A tryptophan on one helix of the target, a helix-turn-helix transcriptional regulator from Actinomycetes, was the most distinctive residue of the site addressed by this 84-residue minibinder. All structures and outcomes below were predicted rather than measured, and real binding may differ.

Target sequence: MLRAMHAAPGRPWTLASLADTAGVSRSTLADRFVKVVGKPPLTYLKDWRMTLAADLLAESTSTVAAVAHQVGYADAFGFSTAFKRFHGVNPTECRTSCRT

Starting binder sequence: SIAIRNAAKGQVKQLERKVKELKKKLKKAKGKTAEQIKKLIKEAKKFIKEQKKVFKEKGTMSRKEFDAFMKRVDALLDAAAKFL

Predicted structure:
């Protein structure tokens, strides 16, 4: 269940496509996911996308726009807003402070 | 990266919560089911202990290390779902 989201975080996952991949109904997926993971599936995906974005910024020279695209955002502005909300710093600041 | 390591630590906390839930189920379980839950708890606790040691020794985690870590987490959570 989690493997699909981790392997293809840039894919435009929906409850329907995740449920199809897992071979269950949408309601079964949502219920099982919350019981097992502790948050809704698409919330988990958003959190993973933000985590992966920080890793990409820290470990590569990819542009902010390229990182946004890799993690499934259509535009860099929406990505940067979500990134700052999640991490507390913008992507450019993260690249400077997150490098390891 | 640090971000990846922090995500892994969050998954360990989730597993700890699942171990607590499994212990509650174990109190009411009988026979082979109780045996299976005990084994799963033992495996999960061993994994949690190992990962906490790794987190104390390392400040970062590579994407490759995270992928291997998550494969184990996914297997444990899938096994736990059968009893919860």
């Amino acid at each position: 269940m989690l493997r699909a989201m981790h392997a293809a975080p840039g894919r435009p996952w929906t409850l329907a496509s995740l449920a199809d991949t897992a071979g269950v109904s949408r309601s079964t997926l949502a219920d099982r996911f919350v019981k097992v993971v502790g948050k809704p599936p698409l919330t988990y995906l958003k959190d993973w996308r933000m985590t992966l974005a920080a890793d990409l910024l820290a470990e590569s020279t990819s542009t902010v726009a390229a990182v946004a695209h890799q993690v499934g955002y259509a535009d860099a502005f929406g990505f940067s807003t979500a990134f700052k909300r999640f991490h507390g710093v913008n992507p450019t600041e993260c690249r400077t402070s997150c490098r390891t | 990266s640090i971000a990846i390591r922090n995500a892994a630590k969050g998954q360990v906390k989730q597993l700890e919560r699942k171990v607590k839930e499994l212990k509650k189920k174990l109190k009411k379980a009988k026979g082979k089911t109780a045996e299976q839950i005990k084994k799963l708890i033992k495996e999960a606790k061993k994994f949690i202990k190992e990962q906490k040691k790794v987190f104390k020794e390392k400040g970062t985690m590579s994407r490759k290390e995270f992928d291997a870590f998550m494969k184990r987490v996914d297997a444990l959570l899938d096994a736990a779902a059968k009893f919860l």

The starting design met the target mainly through its first and third helices, with binder residues I4, R63 and F66 lying against that tryptophan, W48. Each candidate was made from the running best and compared with it.

## Candidate 1: D74A

D74A, in the binder's third helix, left predicted binding about the same. The aspartate had only grazed target M1, L2 and R3, and alanine kept a marginal contact with L2. In this pose the carboxylate apparently contributed little, and the starting design remained the running best.

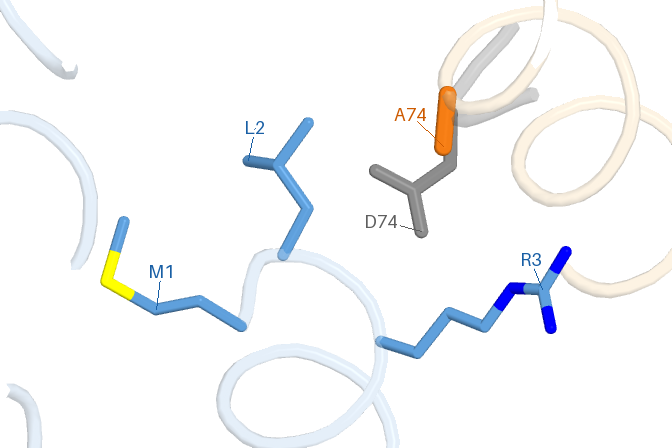
D74A beside target M1, L2 and R3, with the old side chain in gray, the new one in orange and target residues in blue. Each close-up shows one of several predicted models, with close polar atoms joined by dashes; the discussion ignores those that don't recur across predictions.

## Candidate 2: E21A

The first-helix mutation E21A gave a poorer predicted binder. The glutamate had been at the edge of contact with target K35, so a loose attraction between opposite charges may have helped. The mutant could not be placed on the target with confidence, leaving that explanation uncertain.

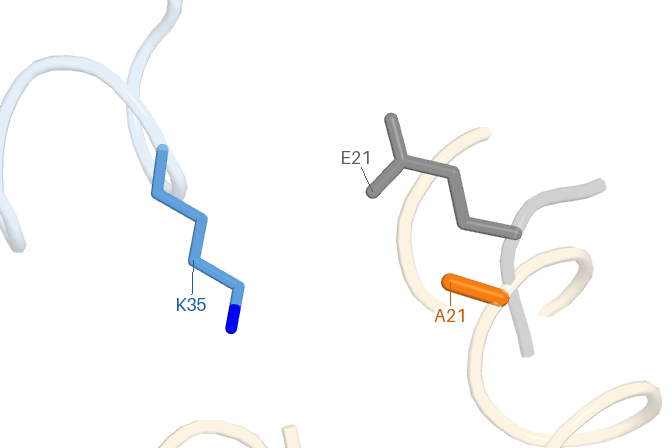
E21A shown with target K35.

## Candidate 3: R63I

With R63I in the third helix, the design was a poorer predicted binder. Arginine had hydrogen-bonded to the backbone of target H6 while resting against W48. The shorter, nonpolar isoleucine side chain cannot make such a bond, although no reliable pose was obtained to show what replaced these contacts.

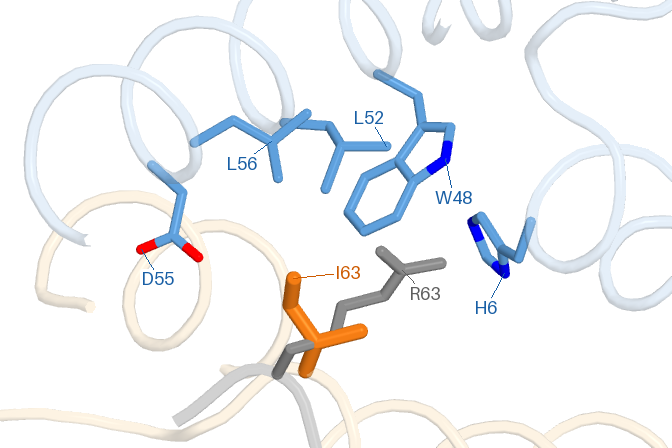
R63I with target H6, W48, L52, D55 and L56.

## Candidate 4: K18N

K18N, in the first helix, produced a far better predicted binder and became the running best. Lysine had bonded to the backbone of target K35 and leaned on V36, whereas asparagine bonded to the V36 backbone. Binder Q14 gained packing against V36, and binder D74 gained a bond to the target L2 backbone. The bond from Q14 to target V37 and the contact of binder R63 with W48 were lost. The short amide may have let the helices settle more favorably, while also removing a positive charge near K35.

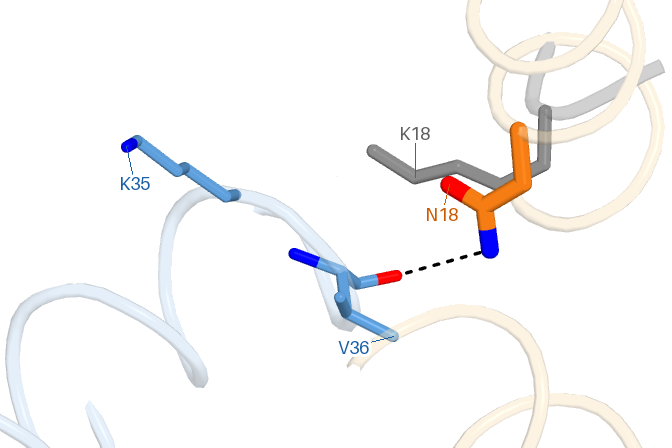
K18N beside target K35 and V36.

## Candidate 5: M70S

The third-helix variant M70S was a poorer predicted binder. Methionine had covered target L2 and H6, while serine hydrogen-bonded to H6 and touched target R3. The first helix also changed its contacts: binder I2 and A3 gained some, but I4 left target W48 and D55. The new interactions probably did not repay the lost nonpolar packing.

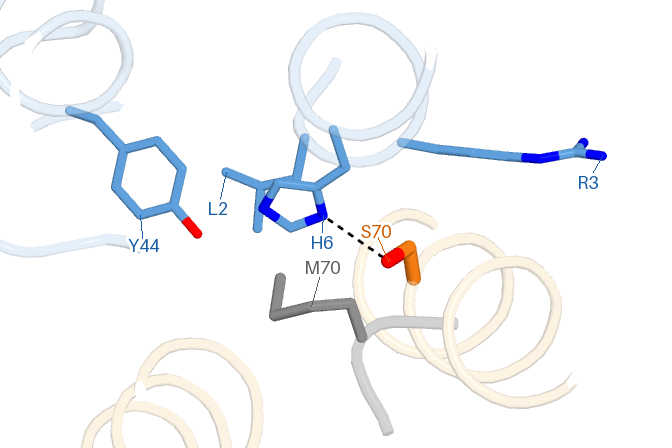
M70S among target L2, R3, H6 and Y44.

## Candidate 6: I4L

Introducing I4L early in the first helix made a better predicted binder, and the mutation was carried forward. Both isomers lay against target W48 and D55, and the only other change was that binder M70 lost contact with target L2. The contacts did not explain the gain, though leucine's greater preference for helices could have contributed.

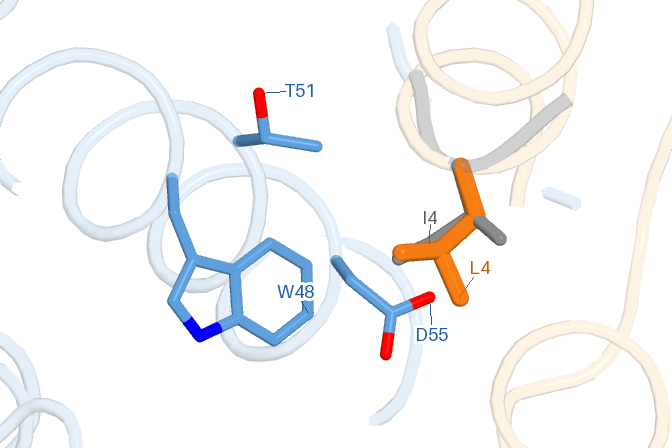
I4L with target W48, T51 and D55.

## Candidate 7: M70S/D74E

Together, the third-helix mutations M70S/D74E yielded a poorer predicted binder. Serine replaced packing on target H6 with a hydrogen bond. Glutamate kept the aspartate's salt bridge to target R3 and its bond to the M1 backbone, but its other backbone bond and its packing moved from L2 to R3. Binder Q14, L77 and D78 each lost an interaction too. Because M70S had already been unfavorable alone, the cost could not be assigned to D74E.

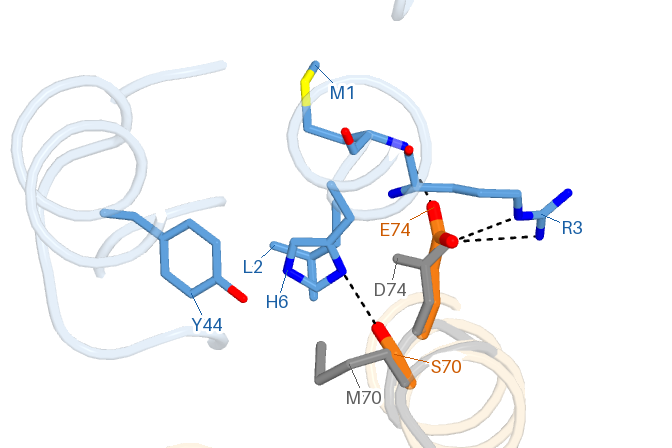
M70S/D74E with target M1, L2, R3, H6 and Y44.

## Candidate 8: D78K

Reversing a third-helix charge with D78K led to a poorer predicted binder. Aspartate had bonded to the backbone of target M1, whereas lysine put a positive charge close to target R3. Binder D74 also lost its bonds to M1 and L2, and binder L77 came away from L2. Repulsion plausibly unsettled the whole contact with the target's N-terminus.

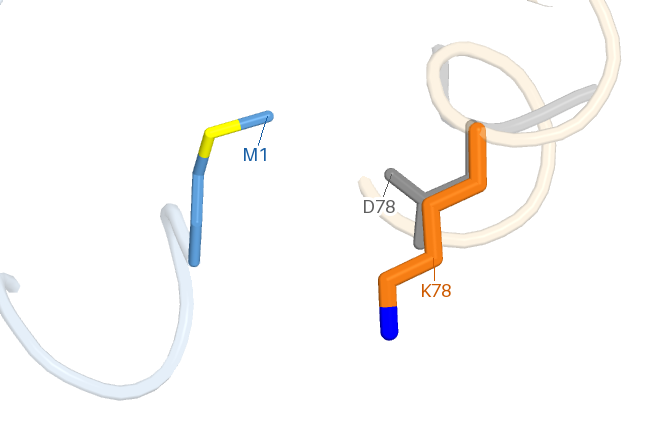
D78K beside target M1.

## Candidate 9: L77Y

The L77Y variant, altered in the third helix, was a better predicted binder and took over as the running best. Tyrosine retained leucine's contacts with target L2 and V36 and also reached V37. Its larger ring appeared to cover this hydrophobic patch more fully.

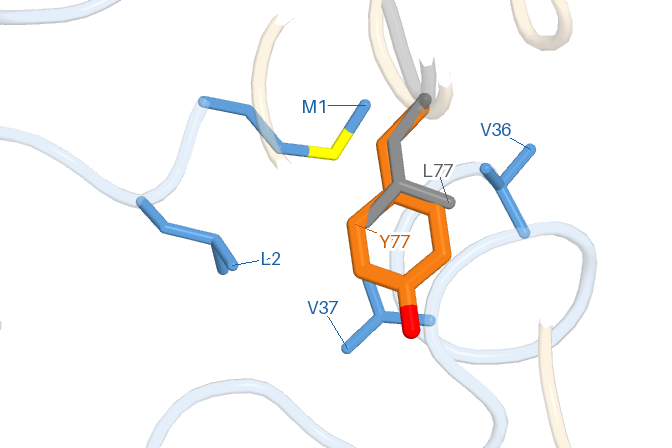
L77Y among target M1, L2, V36 and V37.

## Candidate 10: D74S

D74S made the design a poorer predicted binder. Aspartate had bonded to the backbone of target M1 and L2, but serine merely brushed L2, and the bond from binder D78 to M1 disappeared as well. Alanine had been tolerated here before these bonds formed, suggesting that the value of D74 depended on the surrounding pose.

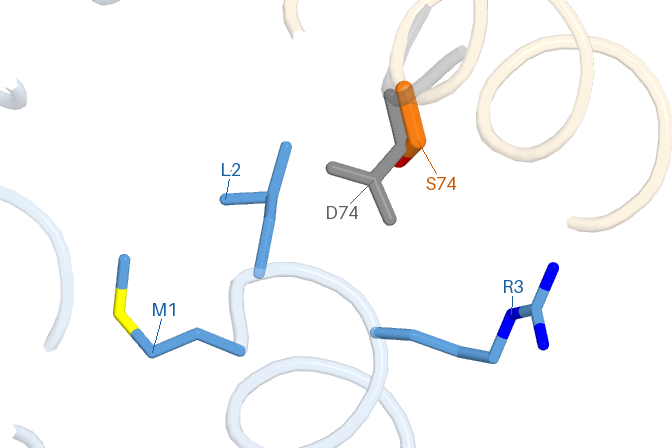
D74S with target M1, L2 and R3.

## Candidate 11: A80I

A80I, late in the third helix, was neither a better nor a poorer predicted binder and was not kept. Isoleucine turned a glancing contact with target V36 into real packing. Several binder residues already surrounded that valine, so another may have had little to add.

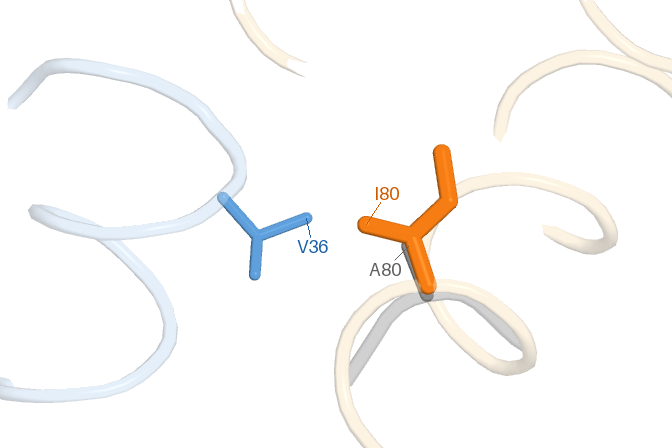
A80I beside target V36.

## Candidate 12: A3R

Placing A3R in the first helix resulted in a poorer predicted binder. Alanine had scarcely reached target T51 and A54, while arginine extended to A54 and C98. Binder A81 gained contact with target R32, but binder S1 and R63 lost their packing on target D55 and W48, respectively, and binder Q11 lost its bond to target Y44. Accommodating the long side chain may have cost more than its contacts returned.

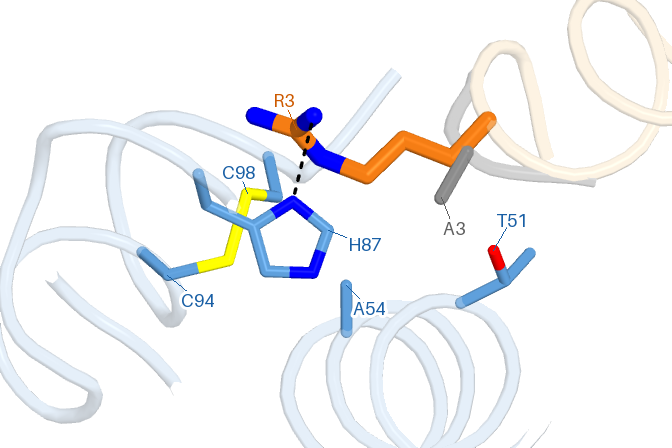
A3R with target T51, A54, H87, C94 and C98.

## Candidate 13: Y77E

The candidate carrying Y77E was a far poorer predicted binder. Of the tyrosine's partners, target L2, V36 and V37, glutamate retained only V36. Binder D74, D78 and L84 also lost contacts. A carboxylate is costly to remove from water and was probably ill suited to this nonpolar patch.

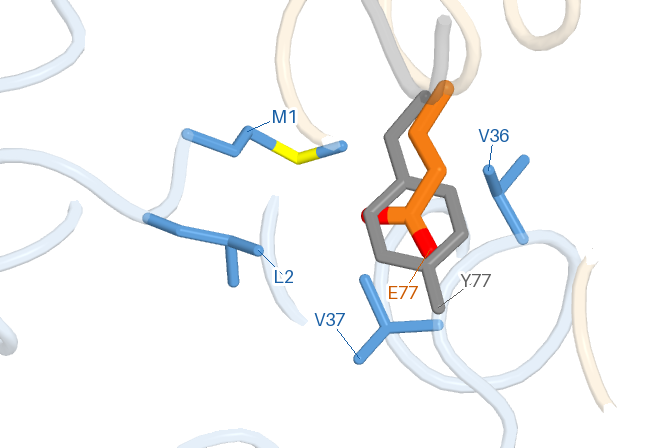
Y77E among target M1, L2, V36 and V37.

## Candidate 14: D74F

D74F gave a much poorer predicted binder. Phenylalanine lay against target L2, R3 and H6 but could not reproduce the aspartate's bonds to the M1 and L2 backbone. Binder D78 traded its bond to M1 for a salt bridge with R3, and binder Q11 and L84 lost contacts. As with serine, the result suggested that hydrogen bonding to the backbone mattered here, and added bulk was no substitute.

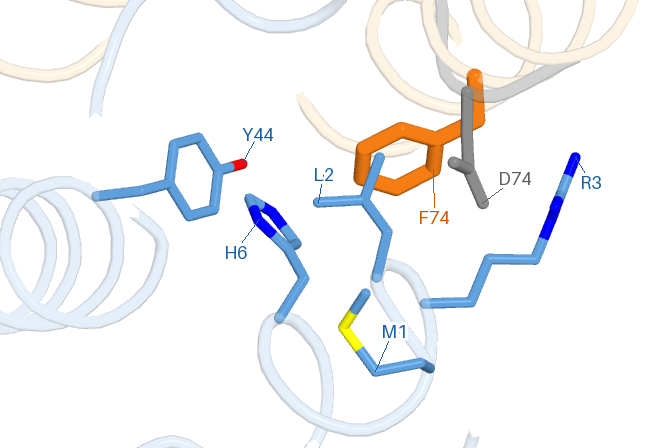
D74F with target M1, L2, R3, H6 and Y44.

## Candidate 15: L4H

With L4H, the design became a far poorer predicted binder. Histidine stayed against target W48 but lost leucine's contact with D55. Binder R63 also left W48, and the distant binder residues D78 and L84 lost contacts. The flat, polar ring may have fitted badly enough to shift the entire binder.

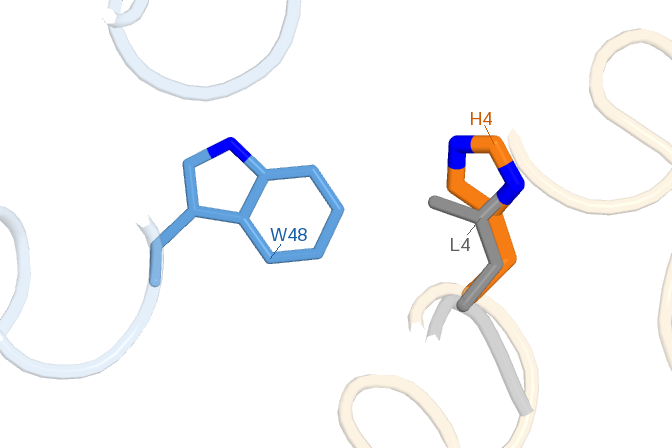
L4H beside target W48, with the old binder superimposed on the new pose.

## Candidate 16: A7F/A81V

A7F/A81V, spanning the first and third helices, produced a better predicted binder, and both mutations entered the running best. Binder A7 had hardly met target T51, whereas phenylalanine nestled among H6, Y44, D47, W48 and T51. Valine firmed up the faint contacts of A81 with target M1, R32 and V36. Binder Q14 gained contact with target G38, while binder Q11 lost its bond to Y44. Both larger side chains appeared to fill vacant space, but their contributions were not separated.

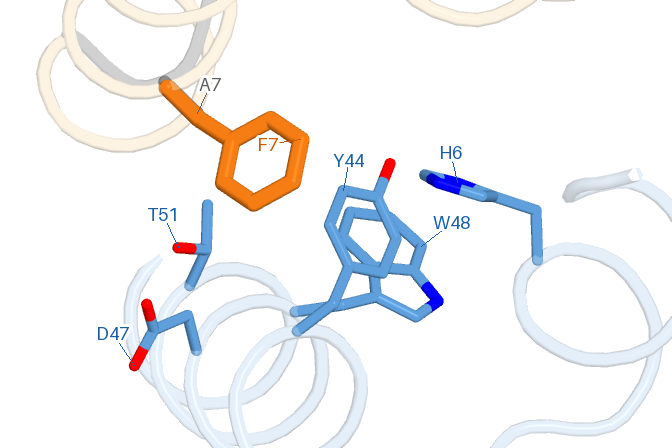
A7F among target H6, Y44, D47, W48 and T51.

## Candidate 17: F7I

The F7I variant was a far poorer predicted binder. Isoleucine held on to target W48 and T51 but no longer reached H6, Y44 or D47. Binder D74, D78 and V81 all lost interactions with target M1. Hydrophobicity alone seemed insufficient at this position, where the reach and flat face of the ring probably mattered.

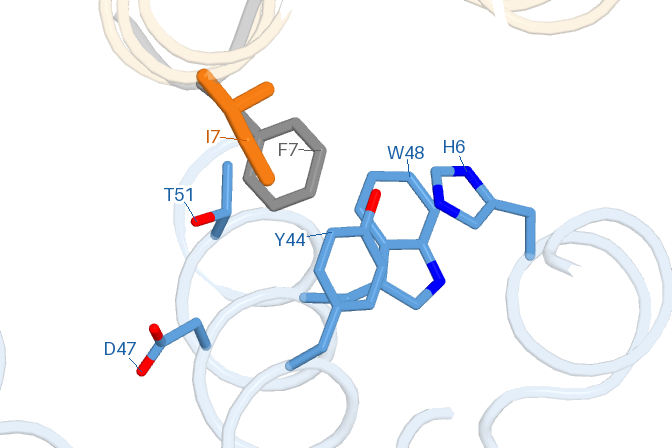
F7I among target H6, Y44, D47, W48 and T51.

## Candidate 18: S1K

At the binder's N-terminus, S1K made a much poorer predicted binder. Serine had both touched and hydrogen-bonded to target D55. Lysine bonded to D55 through its backbone and lay against target E59 instead. Despite these acidic neighbors no salt bridge appeared, and the close fit of serine may have been worth more than added charge.

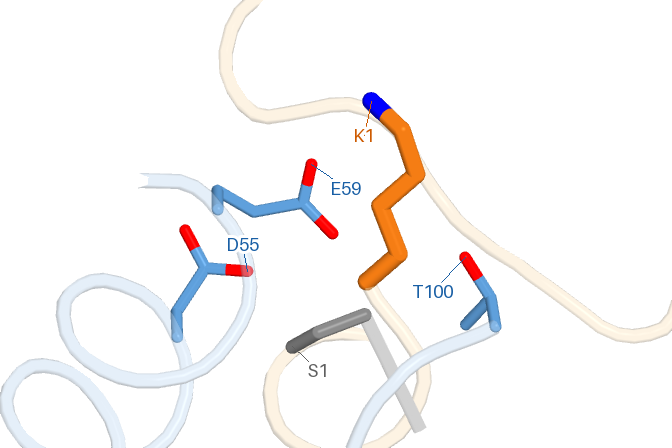
S1K with target D55, E59 and T100.

## Candidate 19: Q11E

Predicted binding was essentially unchanged by Q11E in the first helix, and the mutation was not retained. Glutamine and glutamate each only skimmed target Y44, the earlier hydrogen bond having already gone. Binder Q14, N18 and V81 lost some packing without evident cost.

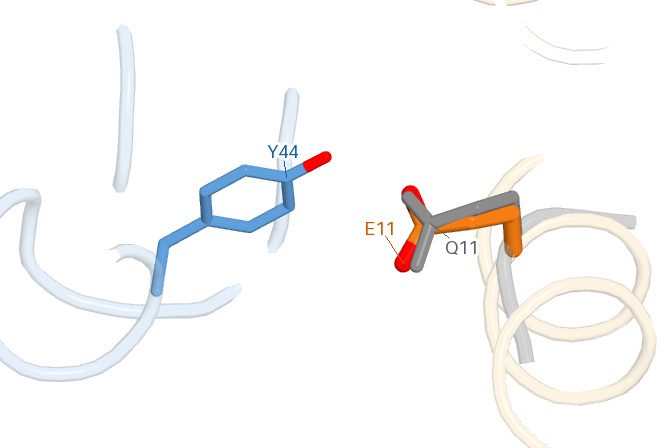
Q11E beside target Y44.

## The resulting design

The best design overall carried I4L/A7F/K18N/L77Y/A81V. It was a far better predicted binder than the start, and its interface was modelled with confidence.

Final binder sequence: SIALRNFAKGQVKQLERNVKELKKKLKKAKGKTAEQIKKLIKEAKKFIKEQKKVFKEKGTMSRKEFDAFMKRVDALYDAAVKFL

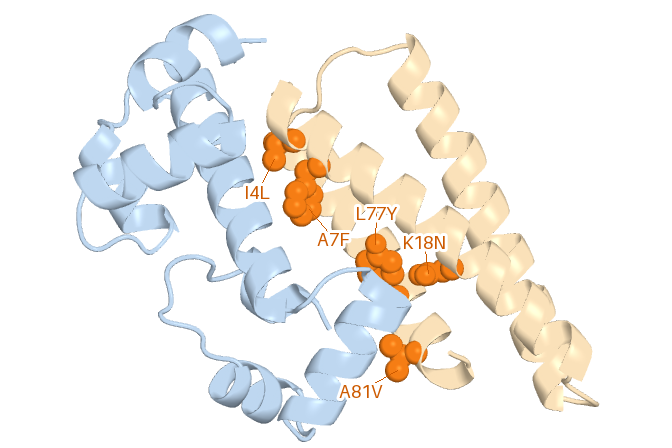
The whole final complex, with the target in pale blue, the binder in pale orange and side chains that differ from the start as orange spheres.

Around target W48, the predictions favored leucine at binder position 4 and phenylalanine at 7, supported by binder F66 and by methionine at 70 against target H6. On the patch formed by target L2, V36 and V37, they favored tyrosine at binder position 77, with V81 nearby as part of a favorable pair of mutations. Short polar side chains suited the flanks: binder S1 at target D55, binder N18 alongside Q14 at the V36 backbone, and binder D74 and D78 at the target's N-terminal backbone.

The predictions disfavored the polar replacements tried at binder positions 4, 70 and 77, isoleucine in place of the ring at 7, and long, positively charged side chains at 1, 3 and 78. They also favored keeping D74 once its backbone bonds had formed, and keeping binder E21 and R63, although the structural reasons for those two remained uncertain.